The chemical problem at this site is to cover exposed aromatic and aliphatic side chains while satisfying the charged and polar groups scattered among them. The mostly helical surface belongs to an HTH cro/C1-type domain-containing protein, and the binder is a nanobody.

Target sequence: MTYTIELLNMVKAKYDLASDYQLSKKLGVSTSRVSNWMKEKSSMDWDMAFQVADLLGMDDQKVVYGLLEDKYENPRLINVLSEGRTA

Starting nanobody: QVQLVETGGGLVQPGGSLRLSCTASGYISSPSSMNWVRQAPGKGLEWLSGIFRARNRIYYVDSVKGRFTISRDNAKNTLYLQMNSLQPDDTAVYFCAREDTYDDGINYVYWGQGTQVTVSS

Folding the sequences together gives this model.
């Protein structure tokens, strides 16, 4: 489970949201963006991450460290167009 | 097709300093983040520092705070890492990485080829 999903589940719990649809309305984003995050097809973008940090009352630095694990230590989420790099 | 080229690596004695540069060319956009990442021999990737467009913030991993300074020159499309008080544990290949995010929620990360930094007597 990615840190992106952990944050999203925390928002759903804090605001008593029963569905990903209600989550998309709470965050003001399309249902396809929420679906892509929940299916681990992408990680949360930084603009949304800082809004989520505000909603949860979390320190921005804590959110940054957590999401960097999604983005750089789990390359299947962020290396769709990465070329020339060897692991 | 963003290309990133790192320069400024080399051999330095403990306590020394180096300034790394990362110049972007090709498709130039306003990235959501610009980052320095390193890989020590036999280890995984370690994120060091980033400049984030959201909230115009700069963050550092604790191990480099006070020793490393990230900065940028938008006119030259260049990201910098000033590294002071270098120690043997800082020996690694240093990469710059750039993240663009599109409305479909897909993140694209572009990597440079890396520059070797070696800290030894």
């Amino acid at each position: 489970m990615t840190y992106t999903i952990e944050l999203l589940n925390m928002v759903k719990a804090k605001y008593d949201l029963a569905s990903d649809y209600q989550l998309s309305k709470k965050l003001g984003v399309s249902t396809s963006r929420v679906s892509n995050w929940m299916k681990e097809k992408s990680s949360m973008d930084w603009d949304m991450a800082f809004q989520v940090a505000d909603l949860l009352g979390m320190d921005d630095q804590k959110v940054v460290y957590g999401l960097l694990e999604d983005k750089y230590e789990n390359p299947r989420l962020i290396n769709v167009l990465s070329e020339g790099r060897t692991a | 097709q963003v290309q990133l080229v790192e320069t400024g690596g080399g051999l330095v004695q403990p306590g020394g300093s180096l300034r790394l540069s990362c110049t972007a060319s090709g498709y130039i956009s306003s990235p959501s983040s610009m980052n320095w990442v390193r890989q020590a021999p036999g280890k995984g990737l370690e994120w060091l520092s980033g400049i984030f467009r959201a909230r115009n913030r700069i963050y550092y991993v604790d191990s480099v705070k006070g020793r490393f300074t990230i900065s940028r020159d938008n006119a030259k499309n260049t990201l910098y890492l000033q590294m002071n008080s270098l120690q043997p544990d800082d020996t690694a290949v240093y990469f710059c990485a750039r993240e663009d995010t599109y409305d479909d929620g897909i993140n694209y990360v572009y990597w440079g080829q890396g520059t070797q930094v070696t800290v030894s007597s």

Every structure and binding verdict here comes from prediction, and none has been measured. Numbering is sequential along each chain and follows no antibody scheme. Residues belong to the binder unless called the target's. Each candidate is built on and compared with the reference, the best design so far.

## Candidate 1

Q: What does N35F/R57H/A97L/E99F do? N35 and A97 graze target Y72, R57 forms a salt bridge with target D60, and E99 hydrogen-bonds to target W46 and pairs with target K71.

A: The candidate is inferior by the score, so the starting design remains the reference. No reliable pose emerges. Losing two salt bridges while adding bulk is a plausible cause, though no substitution is isolated.

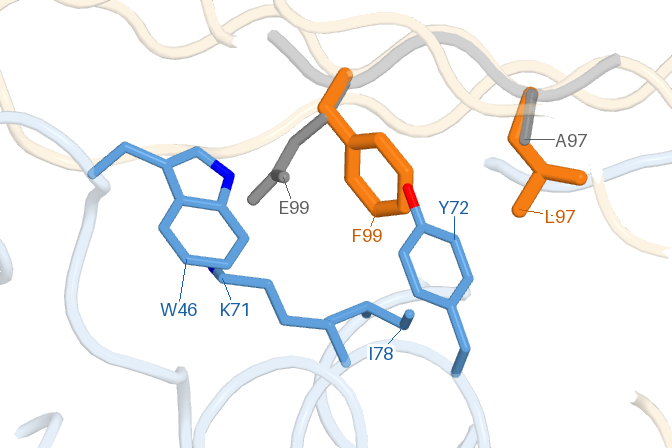
E99F and A97L overlaid on the reference pose near target W46, K71 and Y72, with old side chains gray, new ones orange and target residues blue. Each close-up shows one of several predicted models, with close polar atoms joined by dashes; only those that persist from model to model count as bonds in the text.

## Candidate 2

Q: How does F52L/R53K/N56G/Y108K fare? In CDR2, F52 lies against target W46 and V64, while R53 and N56 lack steady partners. In CDR3, Y108 touches target L81.

A: It scores about the same and is set aside. In a shifted pose, L52 meets target W46, D47 and F50, K53 brushes target D47, and A54, R55 and position 108 lose packing. Leucine seems an adequate hydrophobic stand-in.

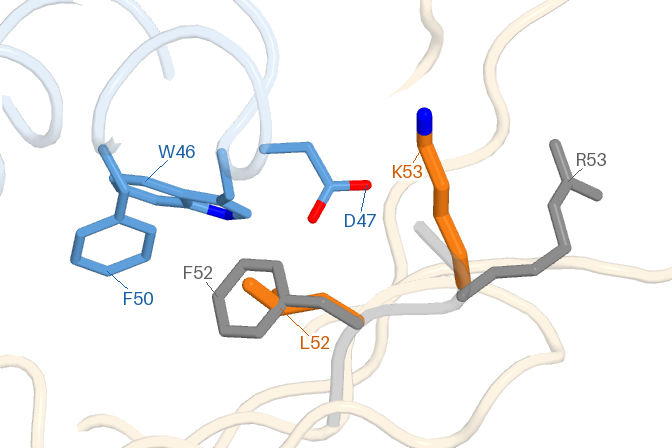
F52L and R53K near target W46, D47 and F50, with the old binder overlaid on the new pose.

## Candidate 3

Q: What about N56G/Y108K alone, where only Y108 has a partner, target L81?

A: Predicted binding is essentially unchanged, and the reference stays. Neither new residue holds the target, suggesting that the tyrosine's contact is dispensable.

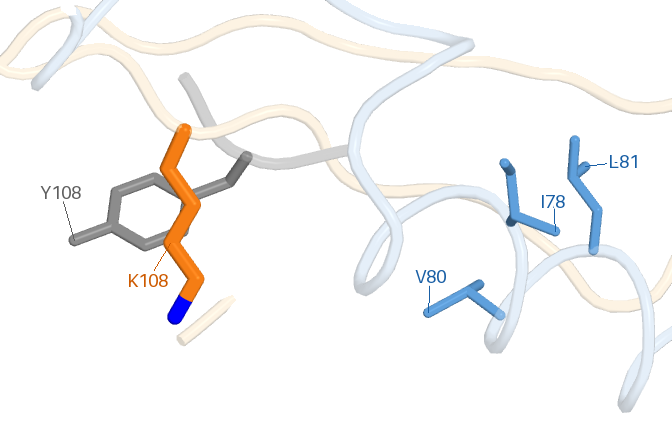
Y108K beside target I78, V80 and L81.

## Candidate 4

Q: In CDR1, N35 only skims target Y72. What follows from N35V?

A: This is expected to be a stronger binder and becomes the reference. V35 rests against target W46, and the pose shifts, bringing framework V37, L45 and W47 against target L68, Y72 and Q61, respectively. A small nonpolar side chain probably helps this face settle onto the target's hydrophobic patch.

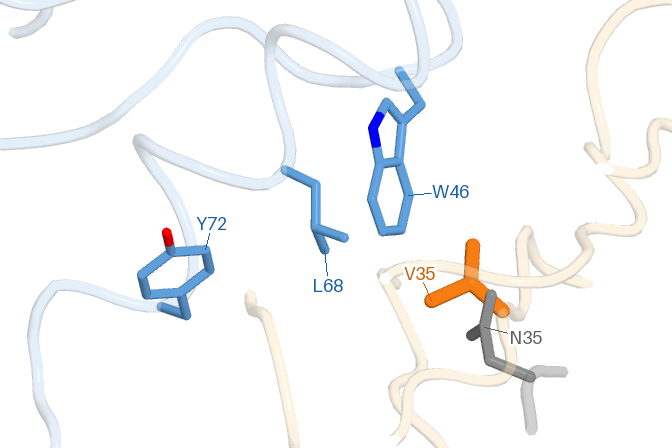
N35V among target W46, L68 and Y72.

## Candidate 5

Q: What is the effect of S33Y/E99S? S33 in CDR1 touches target W46. E99 in CDR3 lies against target D45 and W46, bonds to the latter's backbone and pairs with target K71.

A: A far weaker binder is predicted, and both substitutions are dropped. The complex cannot be placed confidently. Serine lacks glutamate's reach and charge, and tyrosine may crowd target W46; either could be responsible.

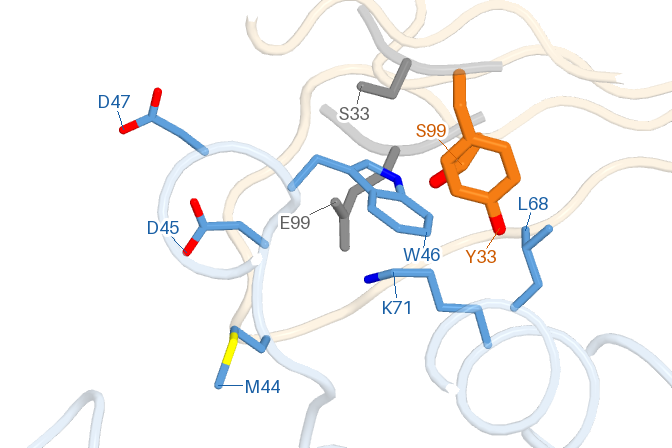
E99S and S33Y near target D45, W46 and K71.

## Candidate 6

Q: Does T101I matter, given that this CDR3 threonine only brushes target D45 and D47?

A: The score is about level, leaving the reference in place. I101 packs against target D45, but a hydrocarbon beside an acidic residue apparently adds little.

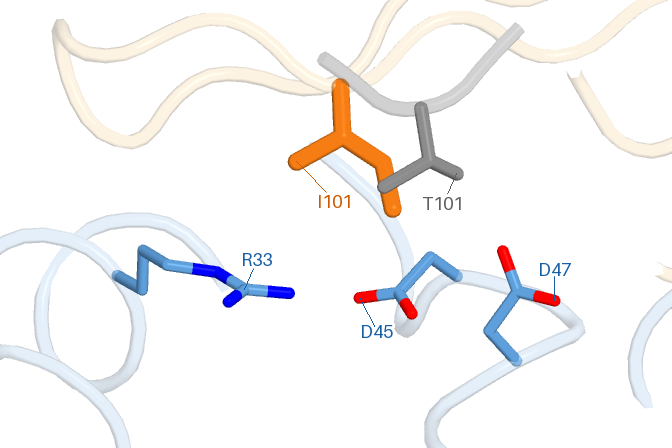
T101I near target R33, D45 and D47.

## Candidate 7

Q: How does F52Y/Y59L/E99D compare? F52 covers target W46, F50 and V64. Y59 touches target F50 and Q61 and hydrogen-bonds to target D60. E99 engages target D45, W46 and K71.

A: Similar binding is expected, so nothing is carried forward. Y52 and D99 keep their predecessors' contacts, while L59 retains only target F50. The shorter acid seems sufficient for both the backbone hydrogen bond and the salt bridge.

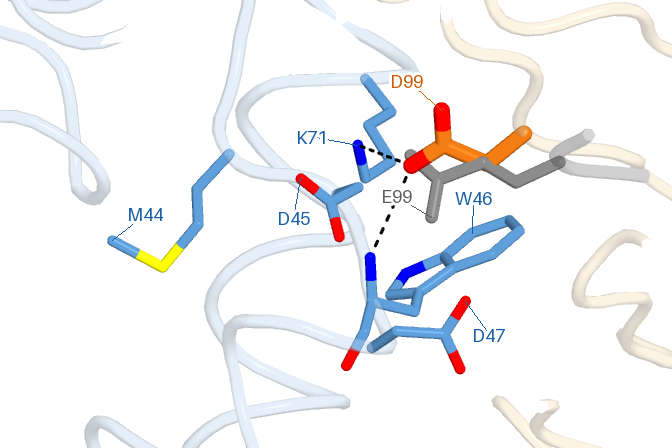
E99D beside target D45, W46 and K71.

## Candidate 8

Q: What comes of G50D/F52L/E99R? G50 in CDR2 has no steady contact, F52 sits on target W46, F50 and V64, and E99 pairs with target K71.

A: By the score it is far inferior, and it is discarded. Its pose is uncertain. Arginine would likely repel target K71, and D50 may bury a charge. F52L, tolerated in candidate 2, is less suspect.

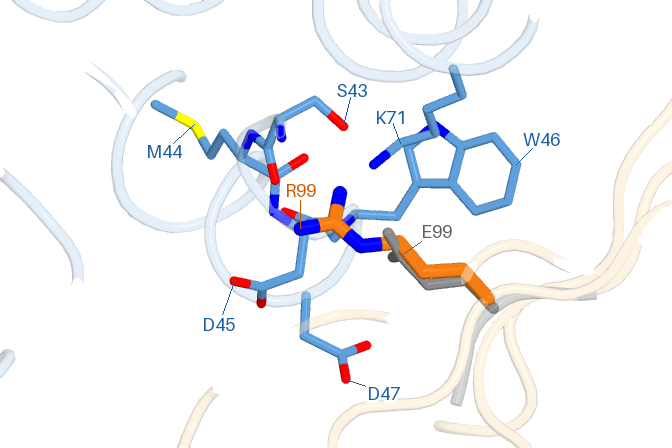
E99R overlaid on the reference pose near target D45, W46 and K71.

## Candidate 9

Q: Where does V35S/R55Y/R57K lead? V35 touches target W46. R55 and R57 in CDR2 lean on target F50 and form salt bridges with target D54 and D60, respectively.

A: It is expected to be a weaker binder, so the reference holds. K57 preserves the arginine's contacts, but Y55 disengages and S35 merely grazes target Y72. The pose shifts and some framework packing gained with valine disappears, which may explain the decline along with the lost salt bridge.

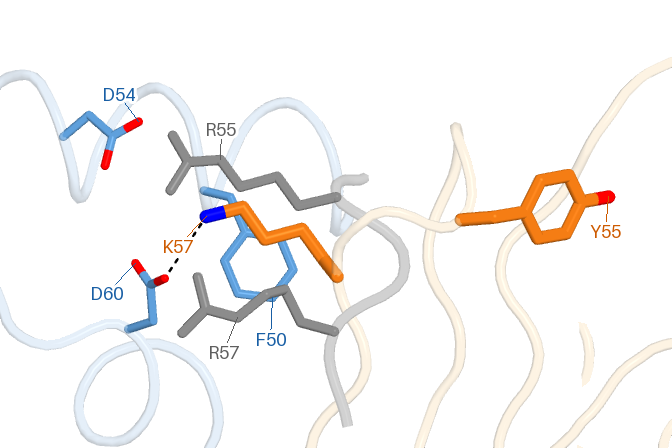
R57K and R55Y near target F50, D54 and D60.

## Candidate 10

Q: What happens with F52M/T101I? F52 contacts target W46, F50 and V64, while T101 hardly reaches target D45 and D47.

A: The pair is superior by the score and becomes the reference. In a shifted pose, M52 meets target W46, D47 and F50, I101 reaches target R33 and D45, and framework W47 gains target W46 and F50. Since T101I alone is neutral, the gain likely involves flexible methionine fitting around the rings, perhaps in concert with isoleucine.

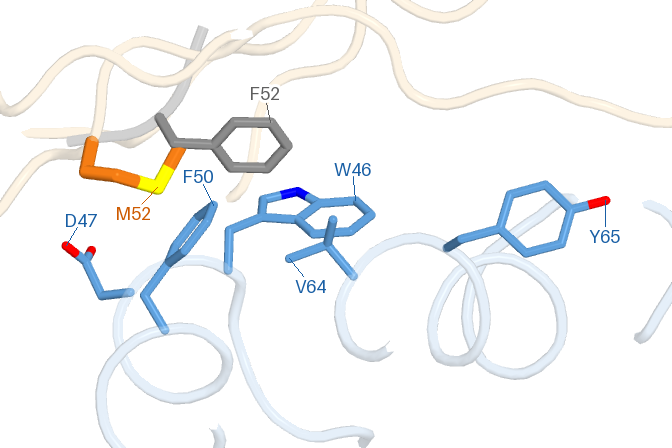
F52M among target W46, D47, F50 and V64.

## Candidate 11

Q: How does CDR3 respond to E99L/D103S/D104S/N107Y? E99 holds target D45, W46 and K71, and D103 is unengaged. The D104 backbone bonds to target N36, and N107 hydrogen-bonds to target S42 and S43.

A: The prediction is a much weaker binder, which is not kept. No dependable pose is found. Leucine cannot reproduce the acid's polar bonds, and tyrosine may be too large beside the target loop.

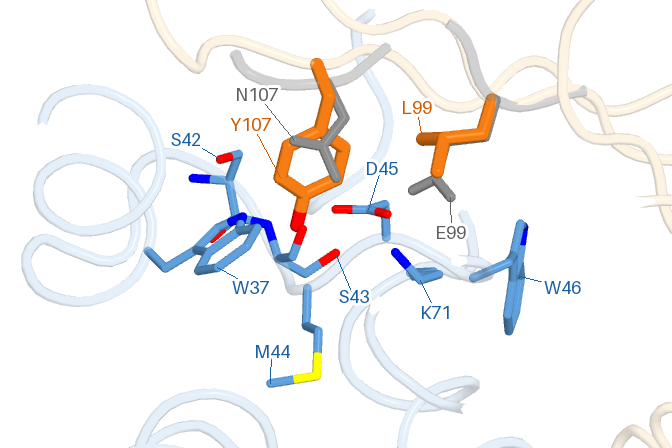
E99L and N107Y overlaid on the reference pose near target S42, S43, W46 and K71.

## Candidate 12

Q: And M52N/I106S/N107W/V109H? M52 covers target W46, D47 and F50, I106 touches target N36, N107 bonds to target S42 and S43, and V109 skims target I78 and N79.

A: This set is far inferior by the score and is dropped. With no trustworthy pose, the cause is uncertain, but polar residues at 52 and 106 may sacrifice packing, and tryptophan may overfill position 107.

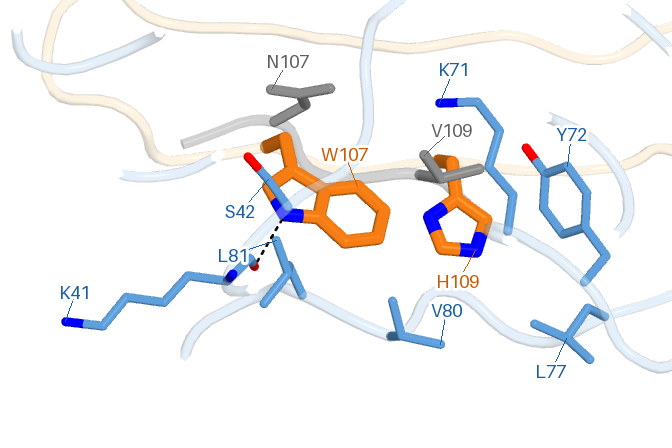
N107W and V109H near target K41, S42, K71 and Y72.

## Candidate 13

Q: What does M34L/I101T/I106L/N107T bring? M34 in CDR1 has no steady partner, I101 touches target R33 and D45, I106 meets target N36, and N107 bonds to target S42 and S43.

A: Weaker binding is expected, and the reference stands. T101 loses target R33, L106 adds target K41, and T107 bonds to target S42 alone. Framework W111 also loses a hydrogen bond to the target K71 backbone. These losses, or an internal effect of L34, could account for the result.

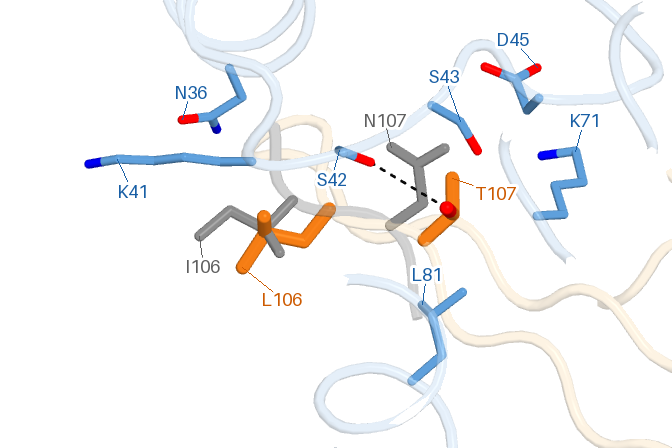
N107T and I106L beside target N36, K41, S42 and S43.

## Candidate 14

Q: What results from M52L/I106T, when M52 spans target W46, D47 and F50 and I106 rests on target N36?

A: The score hardly moves, and the reference is retained. L52 keeps only target F50 and T106 makes glancing contacts. New framework packing, F95 on target L81 and W111 on target L77, may compensate.

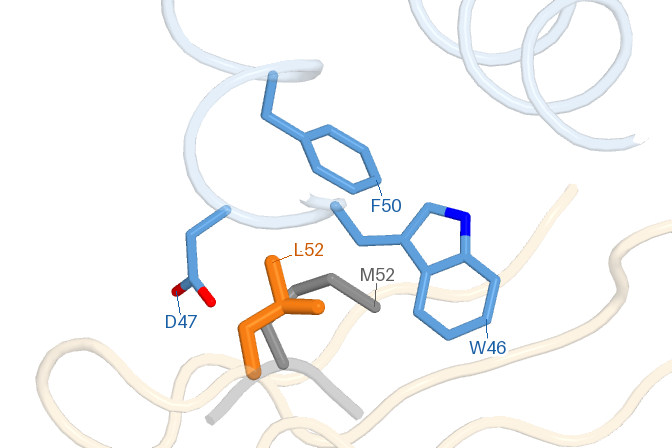
M52L near target W46, D47 and F50.

## Candidate 15

Q: How does V35N/N107T/Y108K perform? V35 lies on target W46, N107 bonds to target S42 and S43, and Y108 touches target N79 and L81.

A: A stronger binder is expected, and it becomes the reference. The pose shifts: N35 contacts target W46, T107 touches target D45 and bonds through its backbone to target S42, and K108 is free. Binder S32 gains a hydrogen bond to target D45, and I106 adds target K41 and S42. The gain may reflect this reseating, in which valine at 35 seems unnecessary.

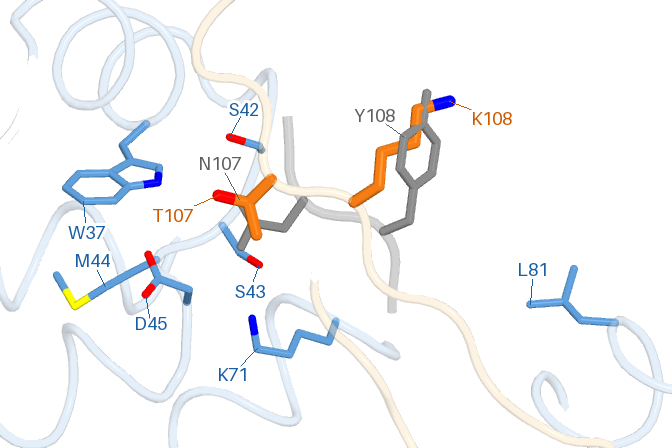
N107T and Y108K near target S42, D45 and L81.

## Candidate 16

Q: What about S33K/Y59Q/I101L/G105R? S33 grazes target W46, Y59 rests on target F50, I101 touches target R33, and the G105 backbone bonds to target N36.

A: It proves far inferior by the score and is left behind. No pose is convincing. Added positive charge may be unwelcome near target R33, and replacing glycine could distort CDR3, but the four effects cannot be separated.

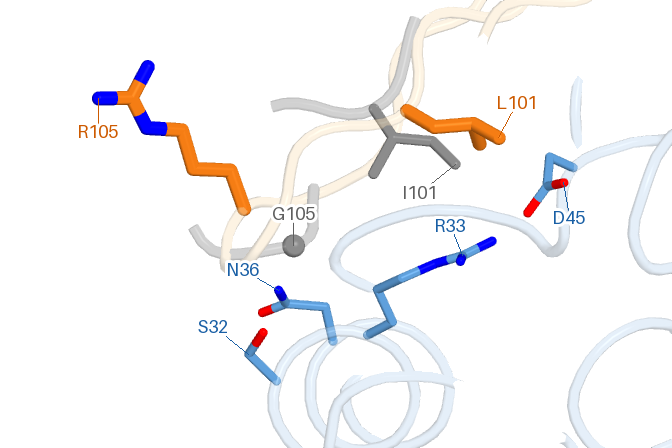
G105R and I101L overlaid on the reference pose near target S32, R33 and N36.

## Candidate 17

Q: What changes with A54S/R55G/Y102G/V109I? The A54 backbone bonds to target D47, V109 touches target K71, and R55 and Y102 have no steady partners.

A: Expected binding is about equal, so the reference stays. S54 adds hydrogen bonds to target D47 and Q51, and I109 adds target W46. Lost packing at V37 and I106 may offset these gains.

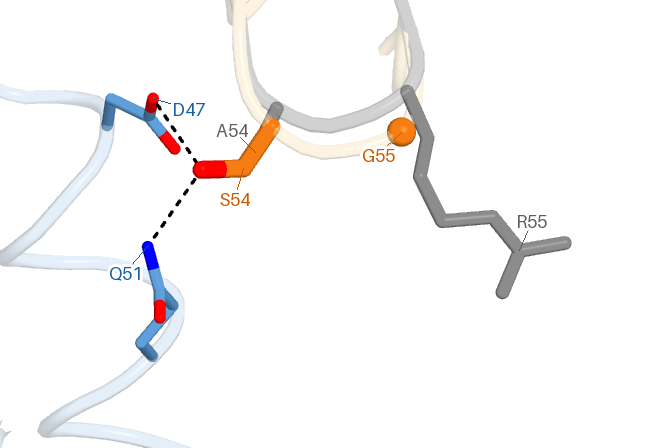
A54S and R55G beside target D47 and Q51.

## Candidate 18

Q: How does I28F/A54N/I106L/V109I turn out? I28 in CDR1 is unengaged, the A54 backbone bonds to target D47, I106 touches target N36, K41 and S42, and V109 meets target K71.

A: Superior by the score, it becomes the reference. F28 makes no steady contact, N54 keeps the backbone bond, L106 retains target K41 and S42, and I109 adds target W46. The D104 backbone gains a bond to target S32. Fuller coverage of the tryptophan may help, but V109I also occurs in the neutral candidate 17, so credit belongs to the combination.

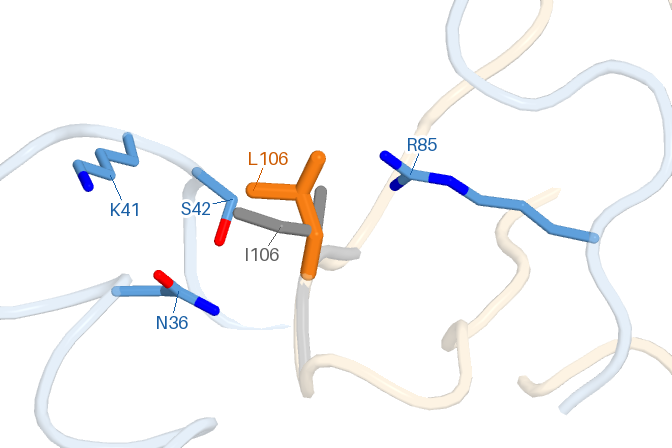
I106L near target N36, K41 and S42, with the old binder overlaid on the new pose.

## What this target wants

Candidate 18 is the best design overall and is expected to be a far stronger binder than the start. It carries I28F/F52M/A54N/T101I/I106L/N107T/Y108K/V109I, with position 35 back at asparagine.

Final sequence: QVQLVETGGGLVQPGGSLRLSCTASGYFSSPSSMNWVRQAPGKGLEWLSGIMRNRNRIYYVDSVKGRFTISRDNAKNTLYLQMNSLQPDDTAVYFCAREDIYDDGLTKIYWGQGTQVTVSS

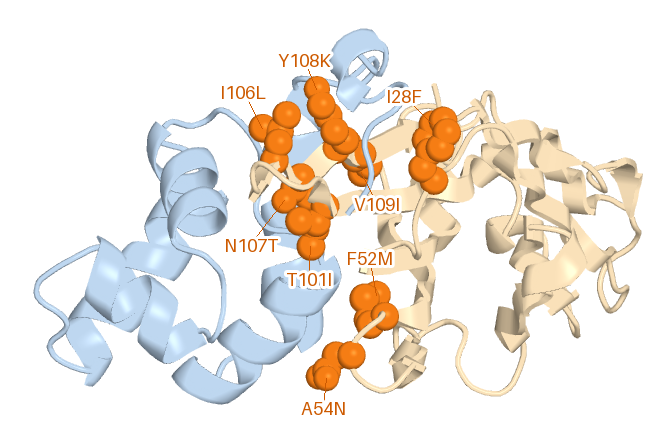
The final complex, with the target pale blue, the binder pale orange and side chains that differ from the start as orange spheres.

The predictions favor a largely hydrophobic cover over target W46 and F50, supplied by W47, M52, Y59 and I109, with framework V37 and L45 extending it toward target L68 and Y72. Position 52 accommodates methionine, leucine, phenylalanine or tyrosine. Position 35 suits a compact residue that reaches target W46, either valine or asparagine depending on the pose.

They also favor an acid at 99, glutamate or aspartate, to bond to the target W46 backbone and pair with target K71. Further along CDR3, the preferred arrangement has I101 against target R33, backbone hydrogen bonds from D104 and G105 to target N36, an aliphatic residue at 106, and a small polar residue at 107 beside target S42. Position 108 needs no aromatic ring.

The predictions argue most consistently against removing the acid at 99. They also disfavor large side chains at 33 and 105, aromatics at 107 and asparagine at 52, although all these warnings come from candidates with several substitutions.